Interviewer: This site on a glycosyltransferase family 2 protein from Streptococcus agalactiae mixes strand backbone, greasy side chains and acidic groups. How can one minibinder satisfy all three?

The target: MEKRILVSIIIPIYNSEAYLKECVQSVLQQTHPLIEVILIDDGSTDNSGGICDNLSQEDNRILVFHKKNGGVSSARNLGLDKSTGEFITFVDSDDFVAPNMIEIMLKNLITENADIAEV

The starting design: MRRPIDLAAEGDFNFLVRRINPDAVDEEVDLDDYAVLLAFRLPDGSTFFIVADEDGERLFFVQRPGSDRVLRAEGIPYTVVR

Here is the predicted structure of the unmutated complex.
């Protein structure tokens, strides 16, 4: 049963104060229950870093890491380094996700015996 | 840009990836011929690429640490959510 599979959701963040809360809230509403949400603040100069810290205080599935600005790839790589899930996914901080995104992708991946699923 | 993730949308990639270290074949590719959709570092220090060709087909490439060659990755079962 895939409900026991830990999925790491990595969100690289740079100057996304306008969108970040809605993005993270959509991730927290996933129907797949076992997630870790990894927020990588890539040296933001707006209030993004503060928003990250507040969100982590409200939900213990959220981990926040702050780094010197190095670009989206460096933020993704740090997020991957901090992740412990069997599967990983990346979500842009200016997007939000449908509530069943992880559930559907994981079921498809397991049914097809695949290593990568795309939506 | 603010949008919900559309499960049917191409180019707005959302990938769920098992932690893997793929094998590479000795088939060098030119990354400039492809649209890079996602790139990240693997545990062995390689860079893994998910790309699209001009027909929108997904391909997987790997660049080993210290190499300037980008190689075709093999042995990666891949699926698209309908």
């Amino acid at each position: 049963m895939e409900k026991r599979i830990l999925v790491s959701i990595i969100i690289p963040i740079y100057n996304s104060e306008a969108y970040l809360k809605e993005c993270v809230q959509s991730v927290l509403q996933q129907t797949h229950p076992l997630i870790e949400v990894i927020l990588i603040d890539d040296g933001s100069t707006d209030n993004s870093g503060g928003i990250c810290d507040n969100l982590s205080q409200e939900d213990n599935r959220i981990l926040v890491f702050h780094k010197k600005n190095g670009g989206v790839s460096s933020a993704r790589n740090l997020g991957l380094d901090k992740s412990t899930g069997e599967f990983i996914t990346f979500v842009d901080s200016d997007d939000f996700v449908a509530p069943n995104m992880i559930e559907i992708m994981l079921k498809n991946l397991i049914t097809e015996n695949a290593d990568i699923a795309e939506v | 840009m603010r949008r919900p993730i559309d499960l049917a949308a191409e180019g707005d990639f959302n990938f769920l990836v098992r932690r893997i270290n793929p094998d590479a074949v000795d088939e060098e590719v030119d990354l400039d011929d492809y649209a890079v959709l996602l790139a990240f570092r693997l545990p062995d220090g390689s860079t893994f690429f998910i790309v699209a060709d001009e027909d929108g087909e997904r391909l997987f490439f790997v660049q080993r640490p210290g190499s300037d060659r980008v190689l075709r990755a093999e042995g990666i079962p891949y699926t698209v959510v309908r």

Designer: It starts by pairing its strands with the target's and packing side chains around them. Nothing here is measured in a lab: structures and effects alike come from computer prediction. Substituted residues are always the binder's, and the partners they touch are the target's.

Interviewer: What about arginine in place of Val17, which pairs its backbone with the target's Ile88 and rests against Ile116?

Designer: The variant ranks lower. Arg17 trades those partners for Phe87, Ala114 and a salt bridge with Asp115, while the binder's Asn14 loses Val119. The strand seems to slip out of register.

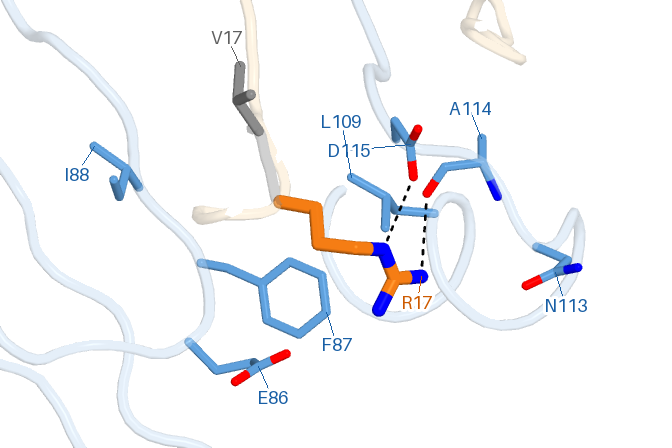
Arginine in place of Val17 near the target's Phe87 and Asp115, with the old side chain gray, the new orange and target residues blue. In every panel, a dashed line is a polar contact in that particular model; the text follows the consensus of the predictions, so the two can differ.

Interviewer: Leucine in place of Arg18, and glutamine in place of Leu38? Arg18 forms salt bridges with Glu86 and Asp115; Leu38 lies against Arg76 and Phe90.

Designer: Predicted affinity decreases. Leu18 cannot form those bridges, and Gln38 keeps only Phe90. Either loss could be responsible.

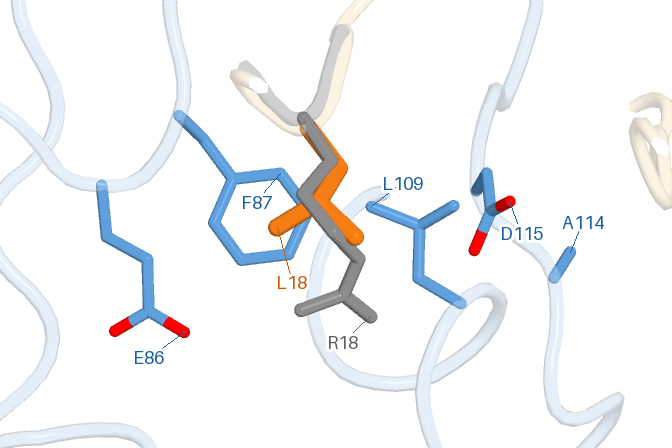
Leucine in place of Arg18, beside Glu86, Phe87 and Asp115.

Interviewer: Take lysine in place of Arg19, which hydrogen-bonds to Ser83, Gly85 and Glu86, with methionine in place of Phe60, which touches Ile116.

Designer: The ranking is about unchanged, so the starting design remains the working design. Lys19 gives up Gly85 but reaches Ile88, and Met60 still meets Ile116. Both apparently preserve enough of the original chemistry.

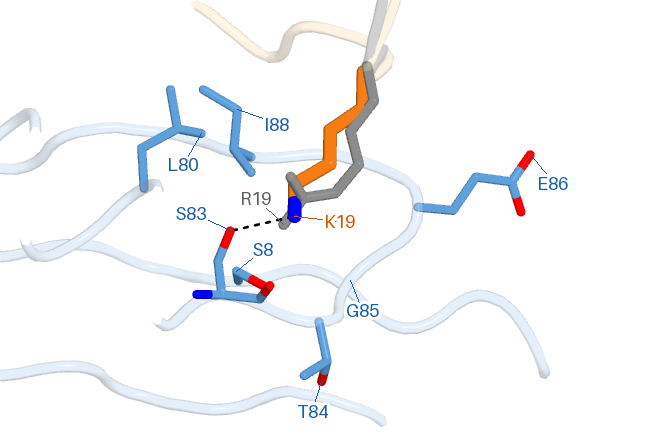
Lysine in place of Arg19, near Ser83, Gly85 and Glu86.

Interviewer: And tyrosine in place of Leu7, asparagine in place of Arg19, and tyrosine in place of Thr79? Leu7 has no steady partner; Thr79 nestles among Asn108, Glu112, Ala114 and Ala117.

Designer: The predicted effect is negative. Tyr7 gains a backbone hydrogen bond to Arg76, but Asn19 loses the arginine's bonds and Tyr79 loses both alanines. Asparagine may be too short, or tyrosine too bulky at 79.

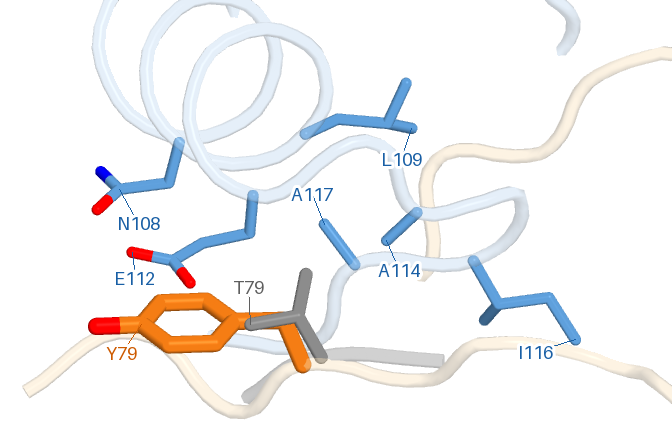
Tyrosine in place of Thr79, near Asn108, Glu112 and Ala114.

Interviewer: Phe15 bonds to Thr89 through its backbone and leans on Glu118. What does leucine in place of Phe15 do?

Designer: It is predicted to destabilize the complex. Leu15 keeps both contacts, though the binder's Arg41 loses its bond to Asn77 and its Val81 leaves Ile104. The local contacts offer no clear explanation.

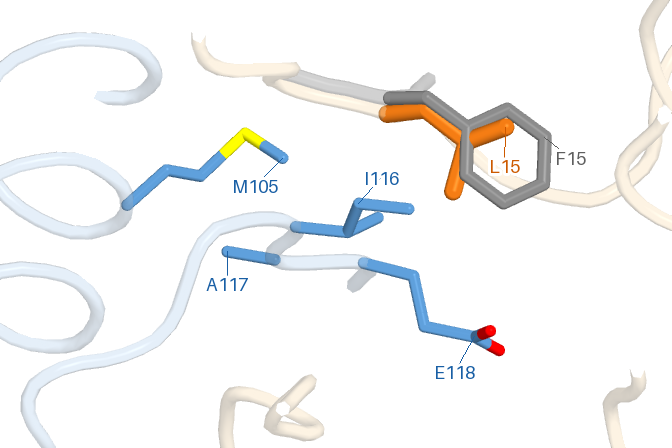
Leucine in place of Phe15, beside Glu118.

Interviewer: Consider leucine in place of Asn14, which touches Met101 and Val119, and arginine in place of Val80, which grazes Asn108 and Glu118.

Designer: This ranks higher and becomes the working design. Leu14 keeps the backbone pairing with Val119 and adds Met105, whereas Arg80 only brushes Glu118. Leucine plausibly suits that greasy patch better than an amide, but the substitutions aren't separated.

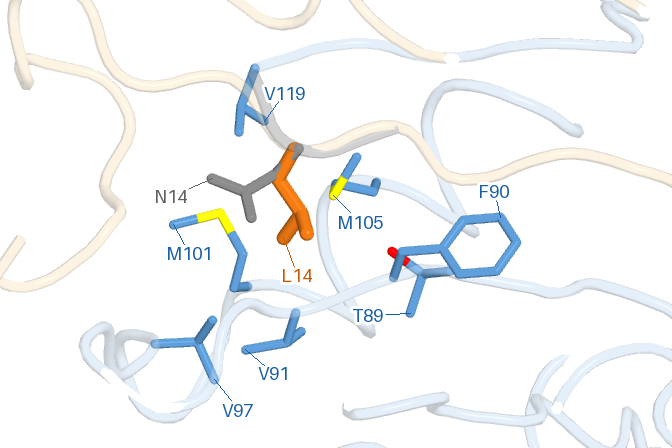
Leucine in place of Asn14, among Met101, Met105 and Val119.

Interviewer: How about valine in place of Pro4, which sits against Phe96, and tyrosine in place of Arg41, which contacts Asn77?

Designer: Predicted affinity decreases. Tyr41 retains Asn77, but Val4 has no steady partner. Losing proline's rigid ring may loosen that loop.

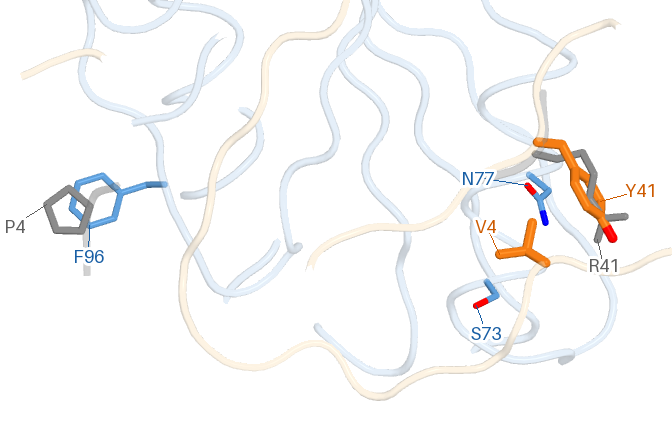
Tyrosine in place of Arg41 and valine in place of Pro4, with Asn77 and Phe96.

Interviewer: Suppose we put tyrosine in place of Leu14, proline in place of Arg18, and isoleucine in place of Arg80, changing the methionine contact, the paired salt bridges and the light touch on Glu118.

Designer: The variant ranks far lower. Tyr14 leaves Met105 for residues including Phe90 and Asp95, and Ile80 settles against Glu118. Pro18 loses both bridges and its backbone pairing with Asp115. Proline has no amide hydrogen to donate, making it a likely culprit.

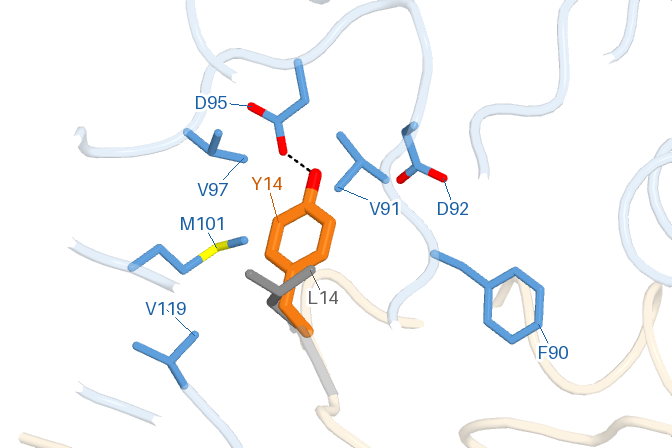
Tyrosine in place of Leu14, near Phe90, Asp95 and Met101.

Interviewer: What of tryptophan in place of Asp6, valine in place of Leu14, and histidine in place of Tyr78? Asp6 skims Ala98 and Met101, Leu14 meets the methionines, and Tyr78 covers Ile116 and Glu118, hydrogen-bonding to the latter.

Designer: The predicted effect is strongly negative. Trp6 finds no partner, Val14 keeps leucine's partners, and His78 keeps the hydrogen bond but stops packing against Glu118. These modest changes don't explain so large a drop.

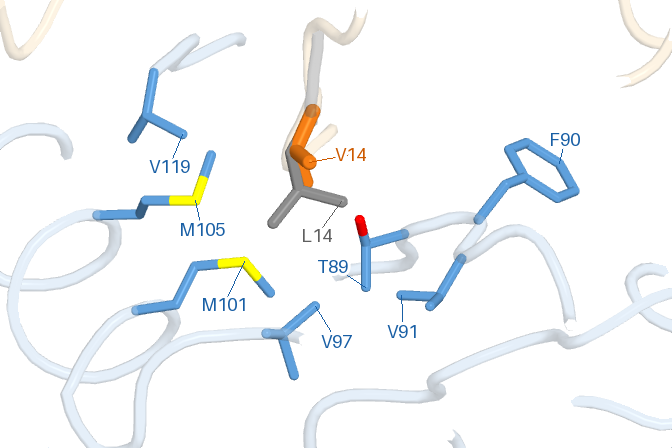
Valine in place of Leu14, among Met101, Met105 and Val119.

Interviewer: Then isoleucine in place of Leu38, against Arg76 and Phe90, plus aspartate in place of Arg58, which forms a salt bridge with Glu118?

Designer: That is predicted to destabilize the complex. Ile38 keeps both partners, but Asp58 puts negative charge beside Glu118, and the binder's Tyr78 loses its hold on that glutamate. Repulsion is the likelier cause.

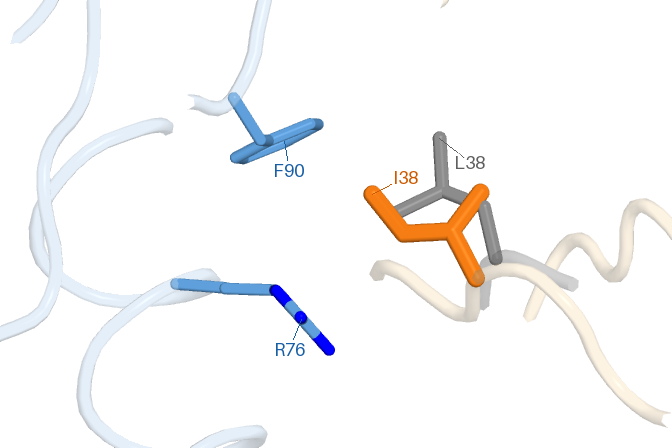
Isoleucine in place of Leu38, beside Arg76 and Phe90.

Interviewer: What happens with lysine in place of Arg41, at Asn77, and phenylalanine in place of Ile50, which rests on Ile116?

Designer: Predicted affinity decreases sharply. Lys41 keeps only its backbone bond to Asn77, and Phe50 scarcely reaches Ile116. The ring may fit poorly where isoleucine sat.

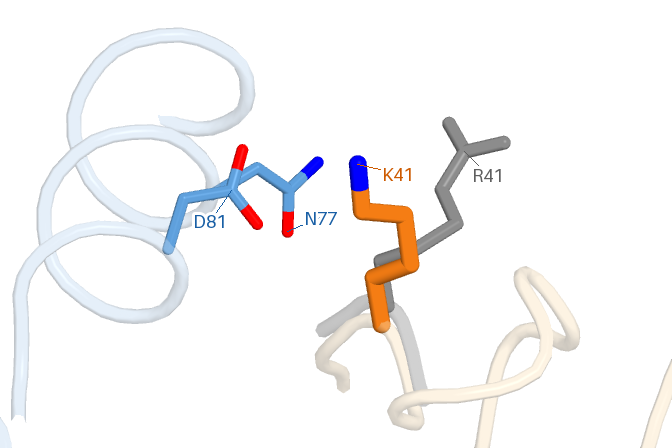
Lysine in place of Arg41, near Asn77 and Asp81.

Interviewer: And asparagine in place of Phe15, serine in place of Arg19, and tryptophan in place of Thr79? The originals contact Glu118, the Ser83 loop and Asn108, respectively.

Designer: It ranks far lower, and the prediction cannot place the binder reliably, so new contacts are unknown. Altering three anchoring positions together may simply be too disruptive.

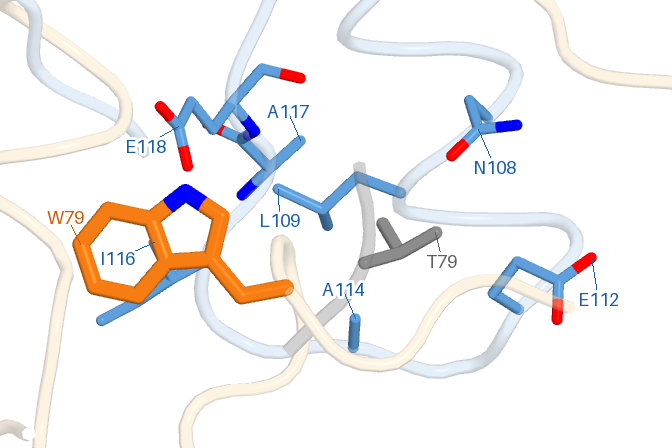
Tryptophan in place of Thr79, overlaid on the working design's pose near Asn108, Glu112 and Ala117.

Interviewer: Take leucine in place of Ile20, which touches Asp115, and alanine in place of Leu38, the partner of Arg76 and Phe90.

Designer: The predicted effect is large and negative. Leu20 adds Ile116, but Ala38 reaches neither of leucine's partners, and the binder's Arg18 loses its bond to Ala114. A methyl group probably leaves Phe90 poorly covered.

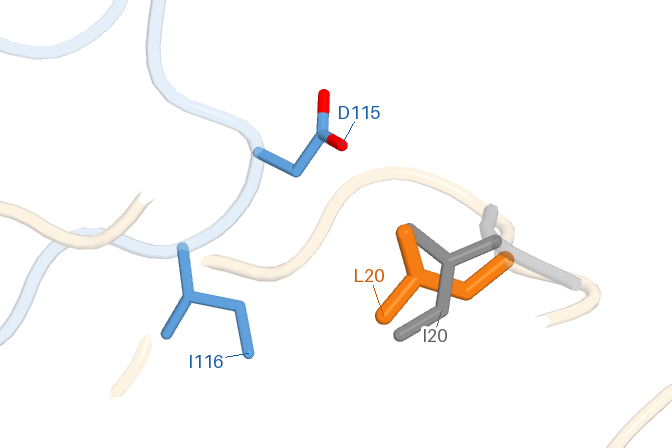
Leucine in place of Ile20, beside Asp115 and Ile116.

Interviewer: What about aspartate in place of Ile5, which pairs its backbone with Phe96 and Ala98, and alanine in place of Tyr78, at Ile116 and Glu118?

Designer: The variant ranks lower. Asp5 loses steady contact, perhaps repelled by the target's Asp95, and Ala78 keeps only Ile116, having no hydroxyl for Glu118. Both could contribute.

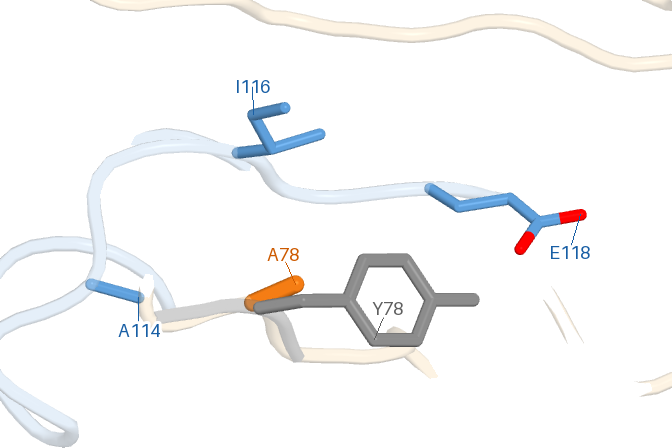
Alanine in place of Tyr78, near Ile116 and Glu118.

Interviewer: Leu16 sits among Phe87, Met105, Leu106 and Leu109. How does phenylalanine in place of Leu16 fare?

Designer: It is predicted to destabilize the complex severely. Phe16 keeps Met105 but otherwise shifts to Thr89, Met101 and Ile102. This lone substitution suggests the pocket selects for shape as well as hydrophobicity.

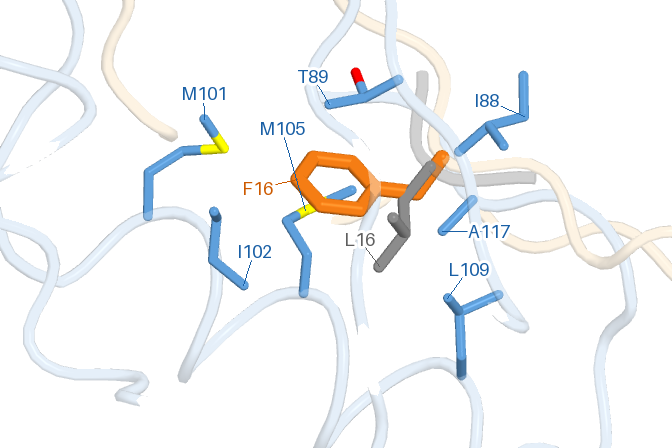
Phenylalanine in place of Leu16, near Met101, Ile102 and Met105.

Interviewer: Consider tyrosine in place of Arg2, tyrosine in place of Phe15, and methionine in place of Phe48. Arg2 brushes the loop around Asp95, Phe15 leans on Glu118, and Phe48 touches Ile116.

Designer: Predicted affinity decreases. Tyr15 gains a hydrogen bond to Glu118, but Tyr2 and Met48 lack steady partners, and the binder's Phe40 leaves Leu80. The new bond apparently cannot offset the lost packing.

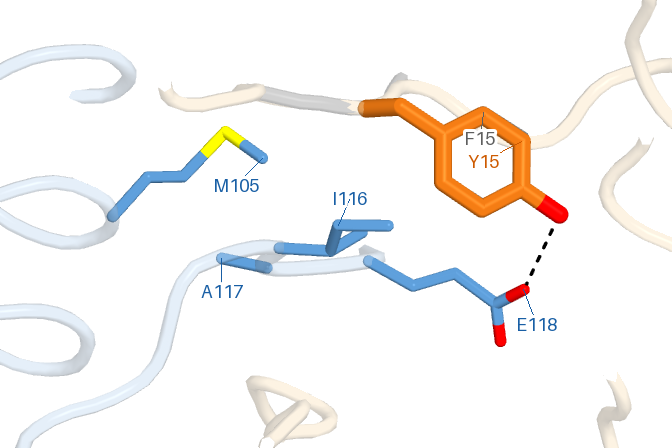
Tyrosine in place of Phe15, beside Glu118.

Interviewer: And tyrosine in place of Phe13, lysine in place of Ile20, and arginine in place of Pro77? Phe13 grazes Glu118 and Val119, Ile20 touches Asp115, and Pro77 pairs its backbone with Asp115 and Ile116.

Designer: The predicted effect is positive, making this the working design. Tyr13 rests against Glu118, Lys20 forms a salt bridge with Asp115, and Arg77 adds a backbone hydrogen bond to that aspartate. Better complementing these acids probably helps, though no substitution earns the credit alone.

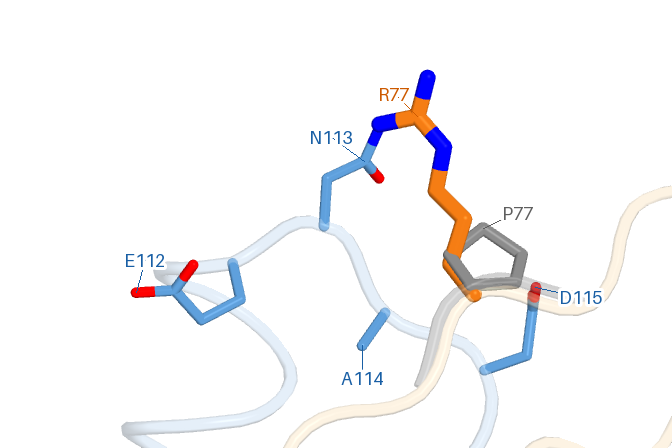
Arginine in place of Pro77, near Ala114 and Asp115.

Interviewer: What about alanine in place of Pro22, which has no steady target contact?

Designer: It ranks higher and is kept. Ala22 has no partner either, but the binder's Leu7 now meets Ile104, and its Asp12 no longer sits close to the target's Asp95. The benefit is presumably indirect, perhaps through a more relaxed loop.

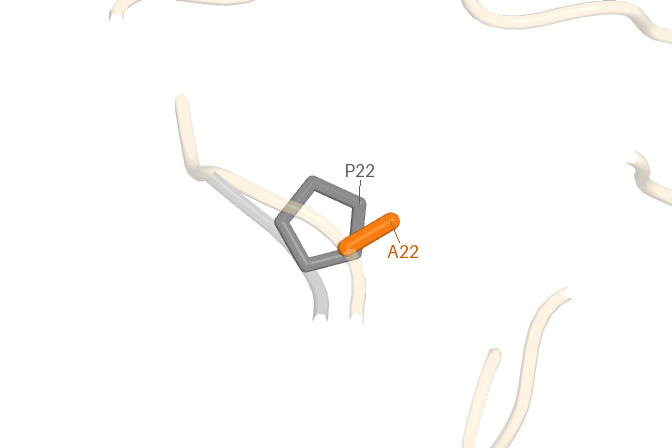
Alanine in place of Pro22, with no target residue close enough to draw.

Interviewer: Which design is best overall?

Designer: That one, which ranks far higher than the start and has a confidently predicted interface. It carries Tyr13, Leu14, Lys20, Ala22, Arg77 and Arg80.

Its sequence: MRRPIDLAAEGDYLFLVRRKNADAVDEEVDLDDYAVLLAFRLPDGSTFFIVADEDGERLFFVQRPGSDRVLRAEGIRYTRVR

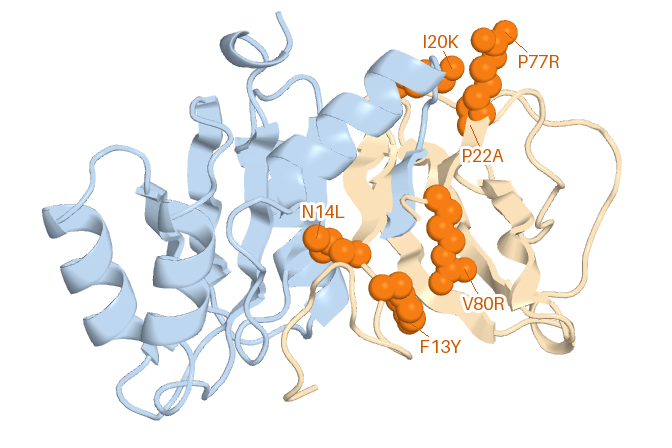
The final complex, target pale blue and binder pale orange, with side chains that differ from the start as orange spheres.

Interviewer: So what does this target want from a binder?

Designer: The predictions favor intact backbone pairing along binder positions 14 to 19 and 77 to 81, with Phe15, Val17 and especially Leu16 retained. With less certainty, since these changed in combination, they favor leucine at 14 for the target's methionines, a medium hydrophobic residue at 38 for Phe90, nonpolar packing from Phe48 and Ile50 on Ile116, and a compact Thr79. Among polar contacts, they favor positive charge at 18, 20 and 58 facing the target's Glu86, Asp115 and Glu118, a long basic side chain at 19, and Tyr78 bonding to Glu118. They disfavor arginine at 17, proline at 18, an acid beside Glu118, and a ring in the pocket that holds Leu16.